# Mutating a minibinder against 2,3-bisphosphoglycerate-dependent phosphoglycerate mutase

The target is 2,3-bisphosphoglycerate-dependent phosphoglycerate mutase from Sutterellaceae.

Target sequence: VGFSCLTFSYAVQAEEAAYKLILLRHGESQWNLEKRFTGWSDIDLTDKGRAGALKAGELLKKEGVAIDEVHTSKLKRAIETAQLAQKGMSAEWLPMSKYWRLNERCYGDLEGKKRADVAKEFGDDQVKVWRRSFDVPPPALSVEDPRSPVKDPRYSDLDPRVIPAGESLKPEFGRIYQIKKLSVL

Starting binder: MPEFPPYLKDEDTDIIAIILEAQPPDPRRVKLRIILFDEDGNVRIFDGTVNPDDIEEVLEELLKLLS

Predicted complex (target, then binder):
Amino acid sequence: VGFSCLTFSYAVQAEEAAYKLILLRHGESQWNLEKRFTGWSDIDLTDKGRAGALKAGELLKKEGVAIDEVHTSKLKRAIETAQLAQKGMSAEWLPMSKYWRLNERCYGDLEGKKRADVAKEFGDDQVKVWRRSFDVPPPALSVEDPRSPVKDPRYSDLDPRVIPAGESLKPEFGRIYQIKKLSVL
Amino acid sequence: MPEFPPYLKDEDTDIIAIILEAQPPDPRRVKLRIILFDEDGNVRIFDGTVNPDDIEEVLEELLKLLS
């Protein structure tokens, strides 16, 4: 349900460009367990989510996956998942970069609401549209709403106009593609 | 586009990680591996190959699976 953190590694040959991209899903969060829209709300992992992230790292190590760099979002569930996966891989020493552009899709006014309650109010088809549509965003969140990330210090260096009030898939993919290391791979 | 097995679209499937790897010396072959917990909680691994011309479309579909 939630958006994943990203890790990269390179196959090292001086004469050939090679890449290995690992897309790692963040572990179960409390709002995943409660079946709530999460988005940019900064919700903790459950104990199951933390155990799963560690196990994911151990599995990657068992499969012989080597990484060089870790790239994740600014959201703590993604960051902690990446840290635990690195622990499972015995790779905690690798650099981690955190990007707002990797944040999970912003669900706007839906954030914090249970999927079932939204479906009861607006119908299952409308929820499906908001979850999956390329170009239909969820209802917008007011910048005055306490849930708004506009005043969050982690985004203080951003132009407030780039902070979303709700996103369809289109702007989400757009900001991900602006990350230079992903665009060349 | 690789043909994803139906279980990858199952709502009970919990994708752990997706790995994309360029395969020198043939840049037209990108190895795809998906690691998941199936409905019984067992680890499963799906392996496939992706045509480099399809990478952007494949990446979008993979990000949808993770979201």

Every structure and binding outcome here is a computer prediction, with no experimental measurement behind it.

## Glu56 to Arg

Mutating the binder's Glu56 to Arg brings a predicted gain in complex formation over the starting design. This helix position only grazes the target's Tyr177 as glutamate, whereas arginine rests against it. The long side chain and flat, charged tip of arginine suit an aromatic ring, which may explain the gain. This design becomes the reference, the best so far, on which the next mutation is made.

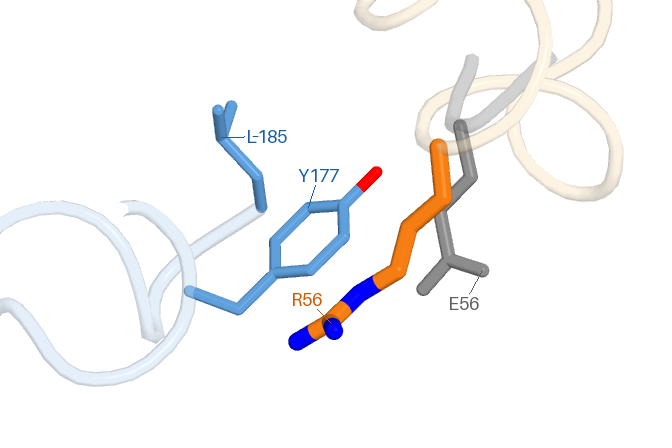
Glu56 to Arg beside the target's Tyr177 and Leu185, with the old side chain gray, the new one orange and target residues blue. Only one of the repeated predictions is pictured each time, with dashes for its possible hydrogen bonds; the description keeps to bonds found in a majority of the models.

## Leu63 to Asn

The predicted effect of Leu63 to Asn on binding is neutral. Both side chains lie against the target's Phe173. Elsewhere, the binder's Arg33 gains a salt bridge to the target's Glu63, while the helix loses some packing on target Leu23, Phe173 and Tyr177. These changes may offset one another. The reference keeps leucine.

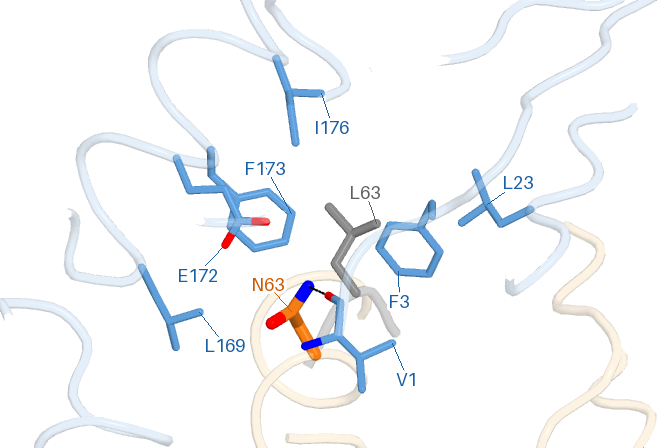
Leu63 to Asn, with target residues including Phe3, Leu23 and Phe173.

## Pro25 to Ser, Ile35 to Asp and Leu66 to Met

Engineered together into the reference, Pro25 to Ser, Ile35 to Asp and Leu66 to Met are predicted to loosen binding. Ser25, in a loop, only brushes the target's Glu16. Asp35, in the second strand, gives up isoleucine's contact with the target's Leu59. Met66 stays against the target's Arg25 but leaves its Leu23, and the binder shifts position. Lost hydrophobic packing is a plausible cause, though no single mutation can be blamed. All three are discarded.

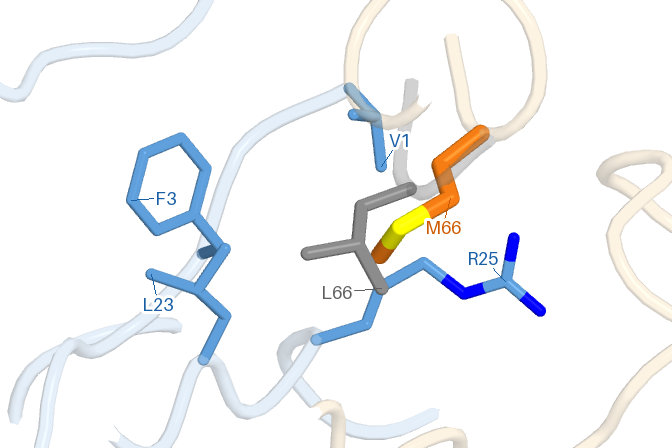
Leu66 to Met, with the target's Val1, Phe3, Leu23 and Arg25.

## Leu63 to Ile

Leu63 to Ile makes no appreciable difference to predicted complex formation. Isoleucine meets the target's Phe173 as leucine does. Since asparagine also serves, this contact seems undemanding about the shape and polarity of a medium-sized side chain. The reference is unchanged.

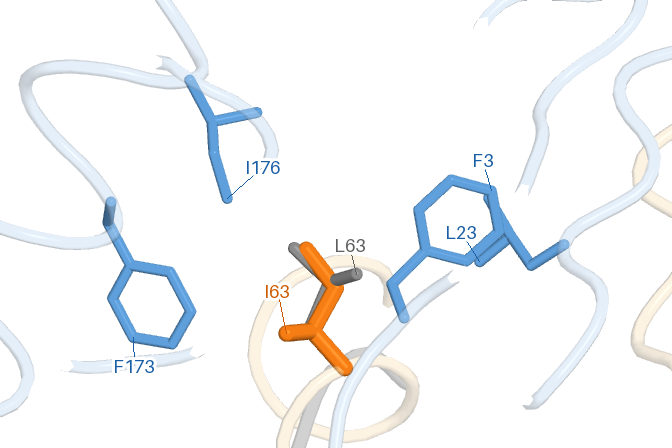
Leu63 to Ile, with the target's Phe3, Leu23, Phe173 and Ile176.

## Thr13 to Asp

The effect of Thr13 to Asp on modelled binding is favorable. Both versions of this loop residue sit at the fringe of the target's Arg25, so direct contact does not explain the gain. Other contacts rearrange: the binder's Ile15 gains a backbone hydrogen bond to Arg25, its Glu21 forms a salt bridge with target Lys20, and its Phe37 reaches target Leu60. Some packing is lost, as is the salt bridge from binder Asp14 to Arg25. The benefit may therefore be indirect. Asp13 joins Arg56 in the reference.

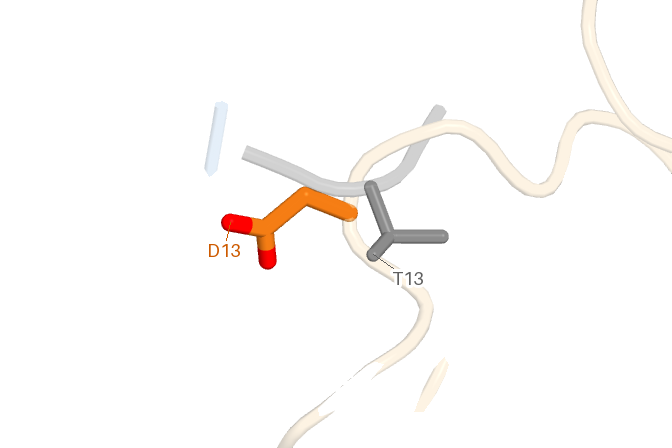
Thr13 to Asp, with no target residue near enough to be drawn.

## Asp12 to Glu, Ile16 to Gln and Gly41 to Val

Introduced together, Asp12 to Glu, Ile16 to Gln and Gly41 to Val are predicted to loosen binding sharply. Glu12 loses a marginal contact with the target's Arg25. Gln16, in the first strand, keeps its backbone pairing with Arg25 but no longer covers the target's Ala56. Val41, in the third strand, now presses on the target's Lys55. Either a polar group at a hydrophobic contact or added bulk in place of glycine could be costly, and this design cannot separate them. None is kept.

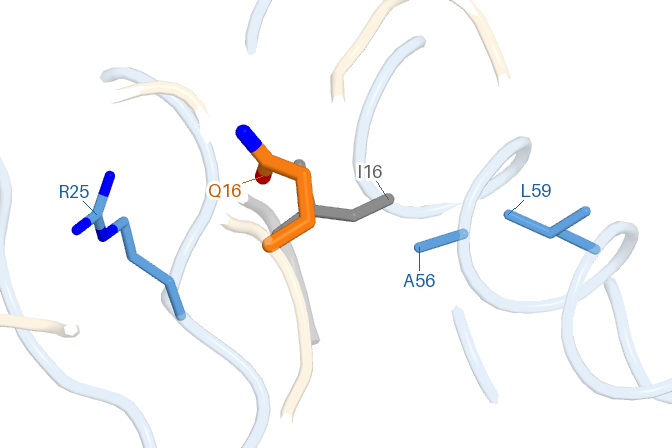
Ile16 to Gln, with the target's Arg25, Ala56 and Leu59.

## Ala22 to Val, Leu59 to Phe and Ser67 to Met

Combining Ala22 to Val, Leu59 to Phe and Ser67 to Met yields a predicted gain in complex formation. Val22 retains alanine's backbone pairing and packing with the target's Tyr19. In the helix, Phe59 extends leucine's contact with target Leu23 to Leu21, Ile176, Tyr177 and Leu185. At the chain's end, serine only skims the target's Val1 and Gly2, while Met67 settles on its Leu169 and Phe173. Larger nonpolar side chains plausibly cover this hydrophobic surface better, but the credit belongs to the set. All three enter the reference.

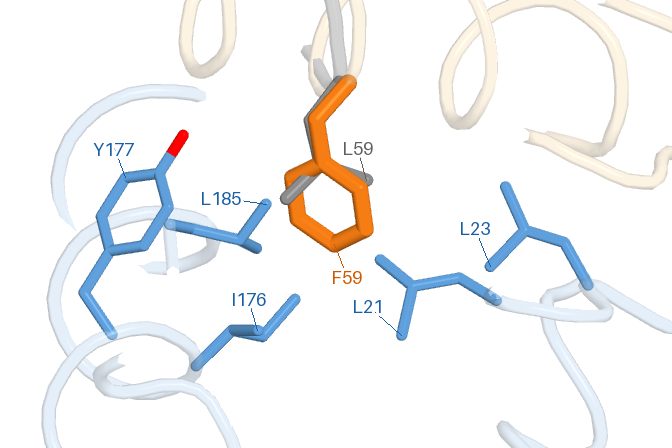
Leu59 to Phe, with the target's Leu21, Leu23, Ile176, Tyr177 and Leu185.

## Glu61 to Leu

Glu61 to Leu has a neutral effect on predicted binding. Neither side chain at this helix position makes lasting contact with the target, so the added hydrophobicity presumably has nothing there to cover. The reference keeps glutamate.

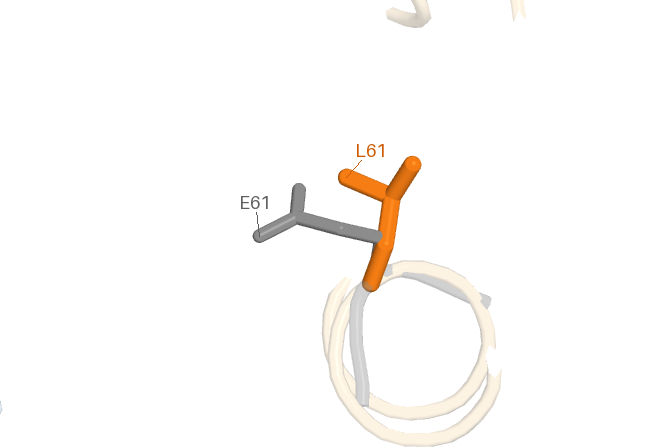
Glu61 to Leu, with no target residue within drawing range.

## Phe59 to Ile

Engineered into the reference, Phe59 to Ile is expected to preserve binding. Isoleucine still touches the target's Leu21 and Leu185 but loses Leu23, Ile176 and Tyr177, while the binder's Ile19 picks up target Leu60. The ring's wider reach thus appears dispensable, a reason not to credit phenylalanine alone for the earlier gain. Phe59 stays.

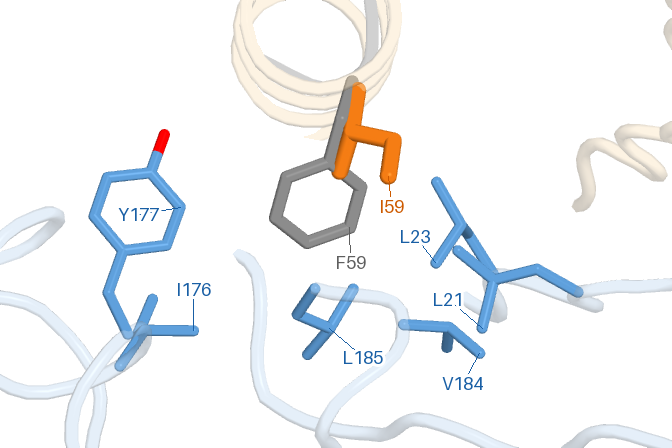
Phe59 to Ile, with target residues including Leu21, Leu23, Tyr177 and Leu185.

## Phe37 to Arg

For Phe37 to Arg, the computed consequence is a loss in complex formation. From the second strand, phenylalanine leans on the helix bearing the target's Leu60 and Glu63. Arginine finds no stable contact, even with that glutamate, and the salt bridge from binder Glu21 to target Lys20 also disappears. The site probably favors nonpolar packing over a flexible, charged side chain. The mutation is dropped.

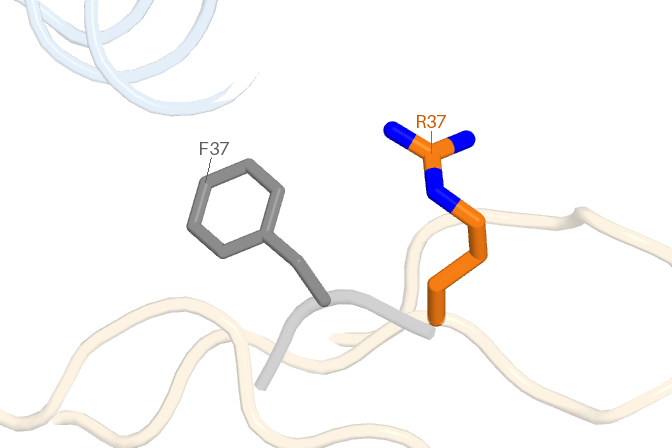
Phe37 to Arg, with the old binder laid onto the new pose and no target residue close enough to draw.

## Leu20 to Gln

The predicted effect of Leu20 to Gln on binding is severely detrimental. In the first strand, leucine pairs with the target's Leu21 through the backbone and packs against it too. With glutamine, the binder has no reliable placement on the target. Glutamine can make the same backbone bonds, so the likely problem is burying a polar amide where leucine fits. Leu20 is retained.

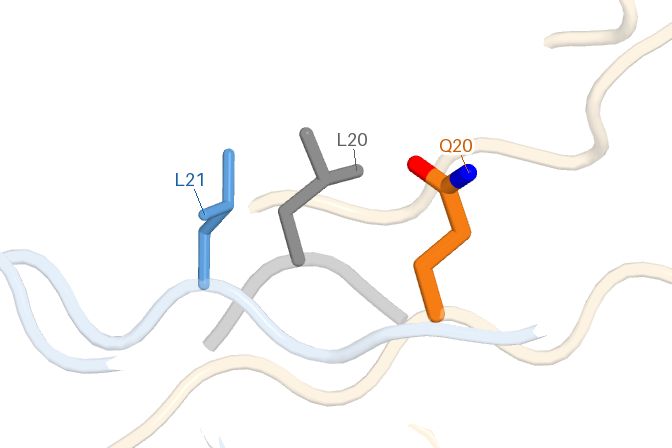
Leu20 to Gln beside the target's Leu21, with the variant laid onto the earlier design's pose.

## Pro24 to Val

Placed in the reference, Pro24 to Val leaves modelled binding about the same. Proline, in the loop after the first strand, rests on the target's Glu16, Ala17 and Ala18. Valine, which has the backbone NH that proline lacks, instead forms a backbone hydrogen bond with Ala17. The exchange appears roughly even, and proline stays.

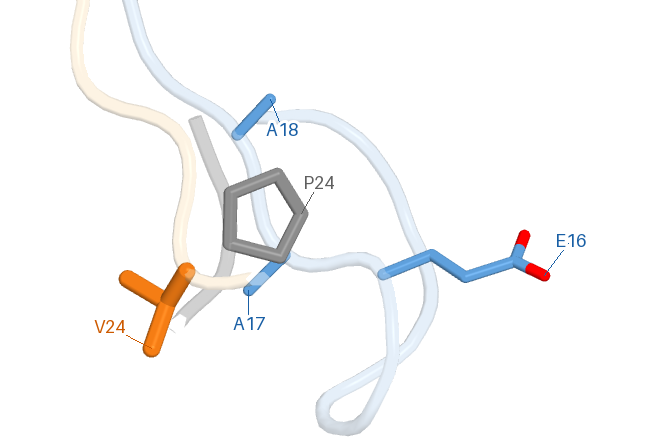
Pro24 to Val, with the target's Glu16, Ala17 and Ala18.

## Val43 to Pro

Val43 to Pro causes a large predicted loss in complex formation. Valine hardly reaches the target's Glu63, while proline packs against the target's Leu59. However, the binder's Glu21, Phe37 and Glu39 lose their respective contacts with target Lys20, Leu60 and Lys55. Proline restricts the backbone and cannot donate a hydrogen bond, so it may distort the third strand and unsettle its neighbors. The reference keeps valine.

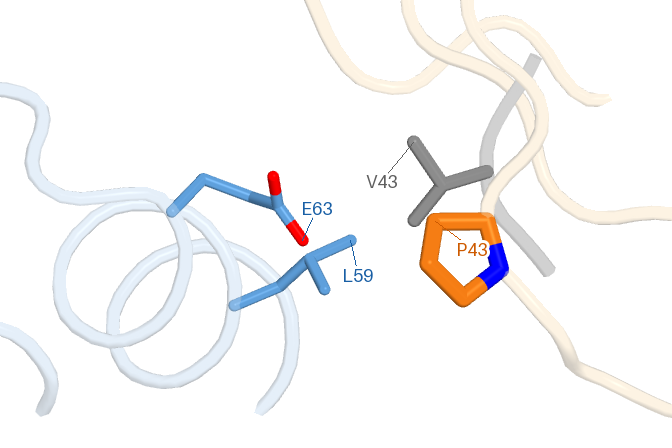
Val43 to Pro near the target's Leu59 and Glu63, with the old binder laid onto the new pose.

## Phe37 to Ile

The effect of Phe37 to Ile on computed binding is neutral. Isoleucine trades the target's Leu60 and Glu63 for its Leu59, and the binder's Ile19 takes up Leu60. Set beside the arginine result, this suggests that position 37 needs a nonpolar side chain, though not necessarily a ring. Phe37 remains.

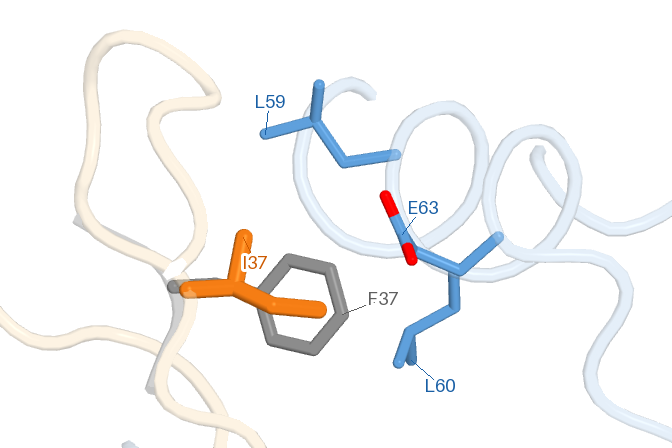
Phe37 to Ile, with the target's Leu59, Leu60 and Glu63.

## Glu60 to Tyr

Built into the reference, Glu60 to Tyr is predicted to weaken binding. The helix glutamate lies along the target's Phe173 and Tyr177 and hydrogen bonds to the latter. Tyrosine keeps only the Phe173 contact. New packing elsewhere apparently fails to compensate, suggesting that a well-placed polar partner can suit an aromatic patch better than another ring. Glu60 is kept.

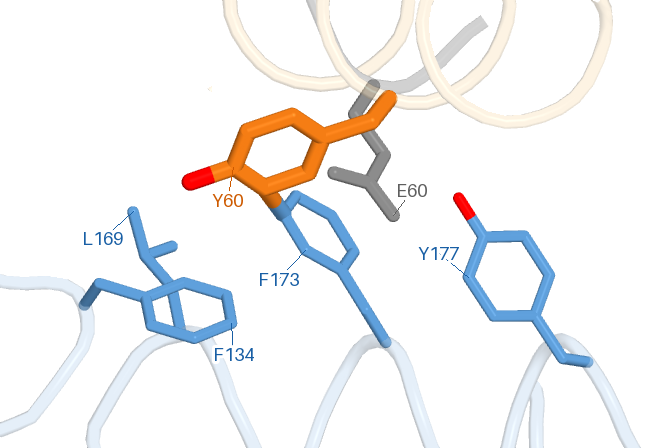
Glu60 to Tyr, with the target's Phe134, Leu169, Phe173 and Tyr177.

## Leu20 to Lys

Leu20 to Lys brings a large loss in predicted complex formation. As with glutamine, no dependable binding arrangement emerges to replace leucine's pairing and packing with the target's Leu21. Both results suggest that this site tolerates polar groups poorly, charged or not. The reference stands.

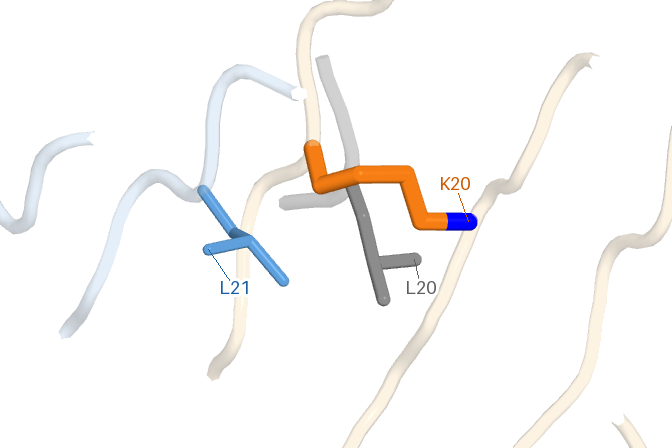
Leu20 to Lys beside the target's Leu21, with the variant laid onto the earlier design's pose.

## Leu66 to Arg

The modelled effect of Leu66 to Arg on binding is detrimental. Near the end of the helix, leucine contacts the target's Leu23 and makes a backbone hydrogen bond to its Arg25. Arginine loses both and lies against Arg25, bringing positive charges together. Repulsion and lost packing probably both contribute, and the methionine design also lost Leu23, although it carried other mutations. Leu66 stays.

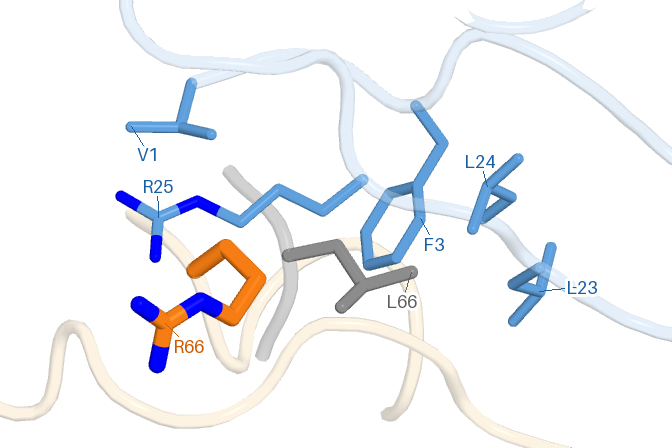
Leu66 to Arg, with target residues including Leu23 and Arg25.

## Ile15 to Gln

Engineered into the reference, Ile15 to Gln is predicted to loosen binding greatly. Isoleucine, just before the first strand, makes a backbone hydrogen bond to the target's Arg25. Glutamine only skims the target's Leu24 to Gly27, Gly52 and Ala56. The binder's Asp13 also loses its bond to Arg25, and its Ile16 leaves Ala56. Isoleucine may help hold this stretch of backbone in position. The mutation is not kept.

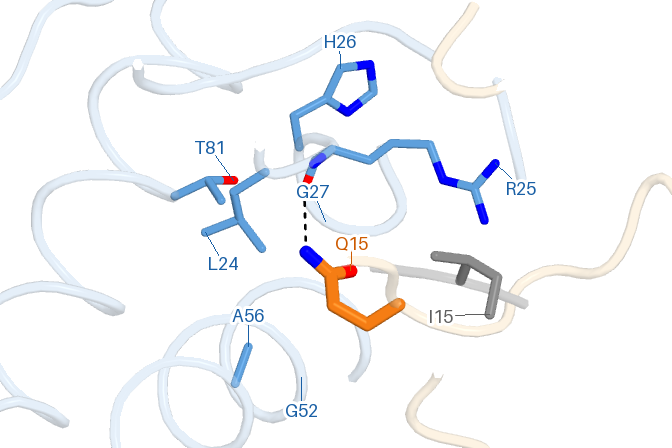
Ile15 to Gln near the target's Leu24 to Gly27, Gly52 and Ala56, with the old binder laid onto the new pose.

## The resulting design

The best design carries Thr13 to Asp, Ala22 to Val, Glu56 to Arg, Leu59 to Phe and Ser67 to Met. It is predicted to bind far better than the starting design, with a confidently modelled interface.

Final binder: MPEFPPYLKDEDDDIIAIILEVQPPDPRRVKLRIILFDEDGNVRIFDGTVNPDDIREVFEELLKLLM

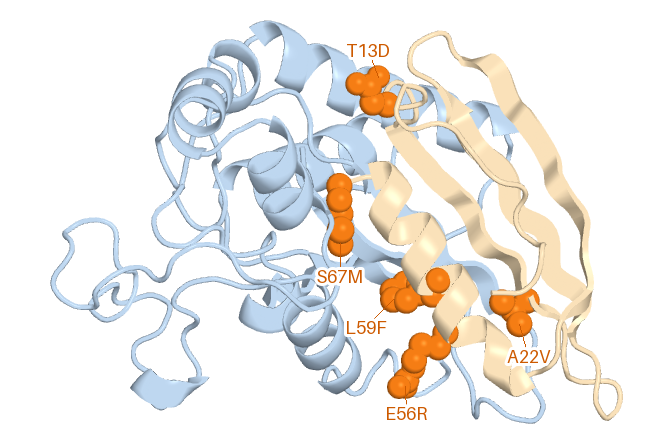
The whole final complex, with the target pale blue, the binder pale orange and the side chains that differ from the start as orange spheres.

## What this target wants from a binder

The predictions favor a binder strand, residues 16 to 22, paired backbone to backbone with the target's Tyr19 to Arg25. They favor leucine at binder position 20 and isoleucine at 15, and probably a nonpolar residue at 16. Asp13 helps, perhaps indirectly. Beside this strand, binder position 37 suits Phe or Ile against the target helix bearing Leu59 and Leu60.

The binder's helix covers the target's hydrophobic surface around Leu23, Phe173 and Tyr177. Here the predictions favor arginine at 56, a hydrogen-bonding glutamate at 60 and leucine at 66. Position 59 accepts Phe or Ile, and 63 accepts Leu, Ile or Asn. Val22 and Met67 are supported only as a set with Phe59.

The changes to avoid, by these predictions, are polar side chains at binder positions 15 and 20, arginine at 37, proline at 43, tyrosine at 60, and a positive charge at 66 beside the target's Arg25.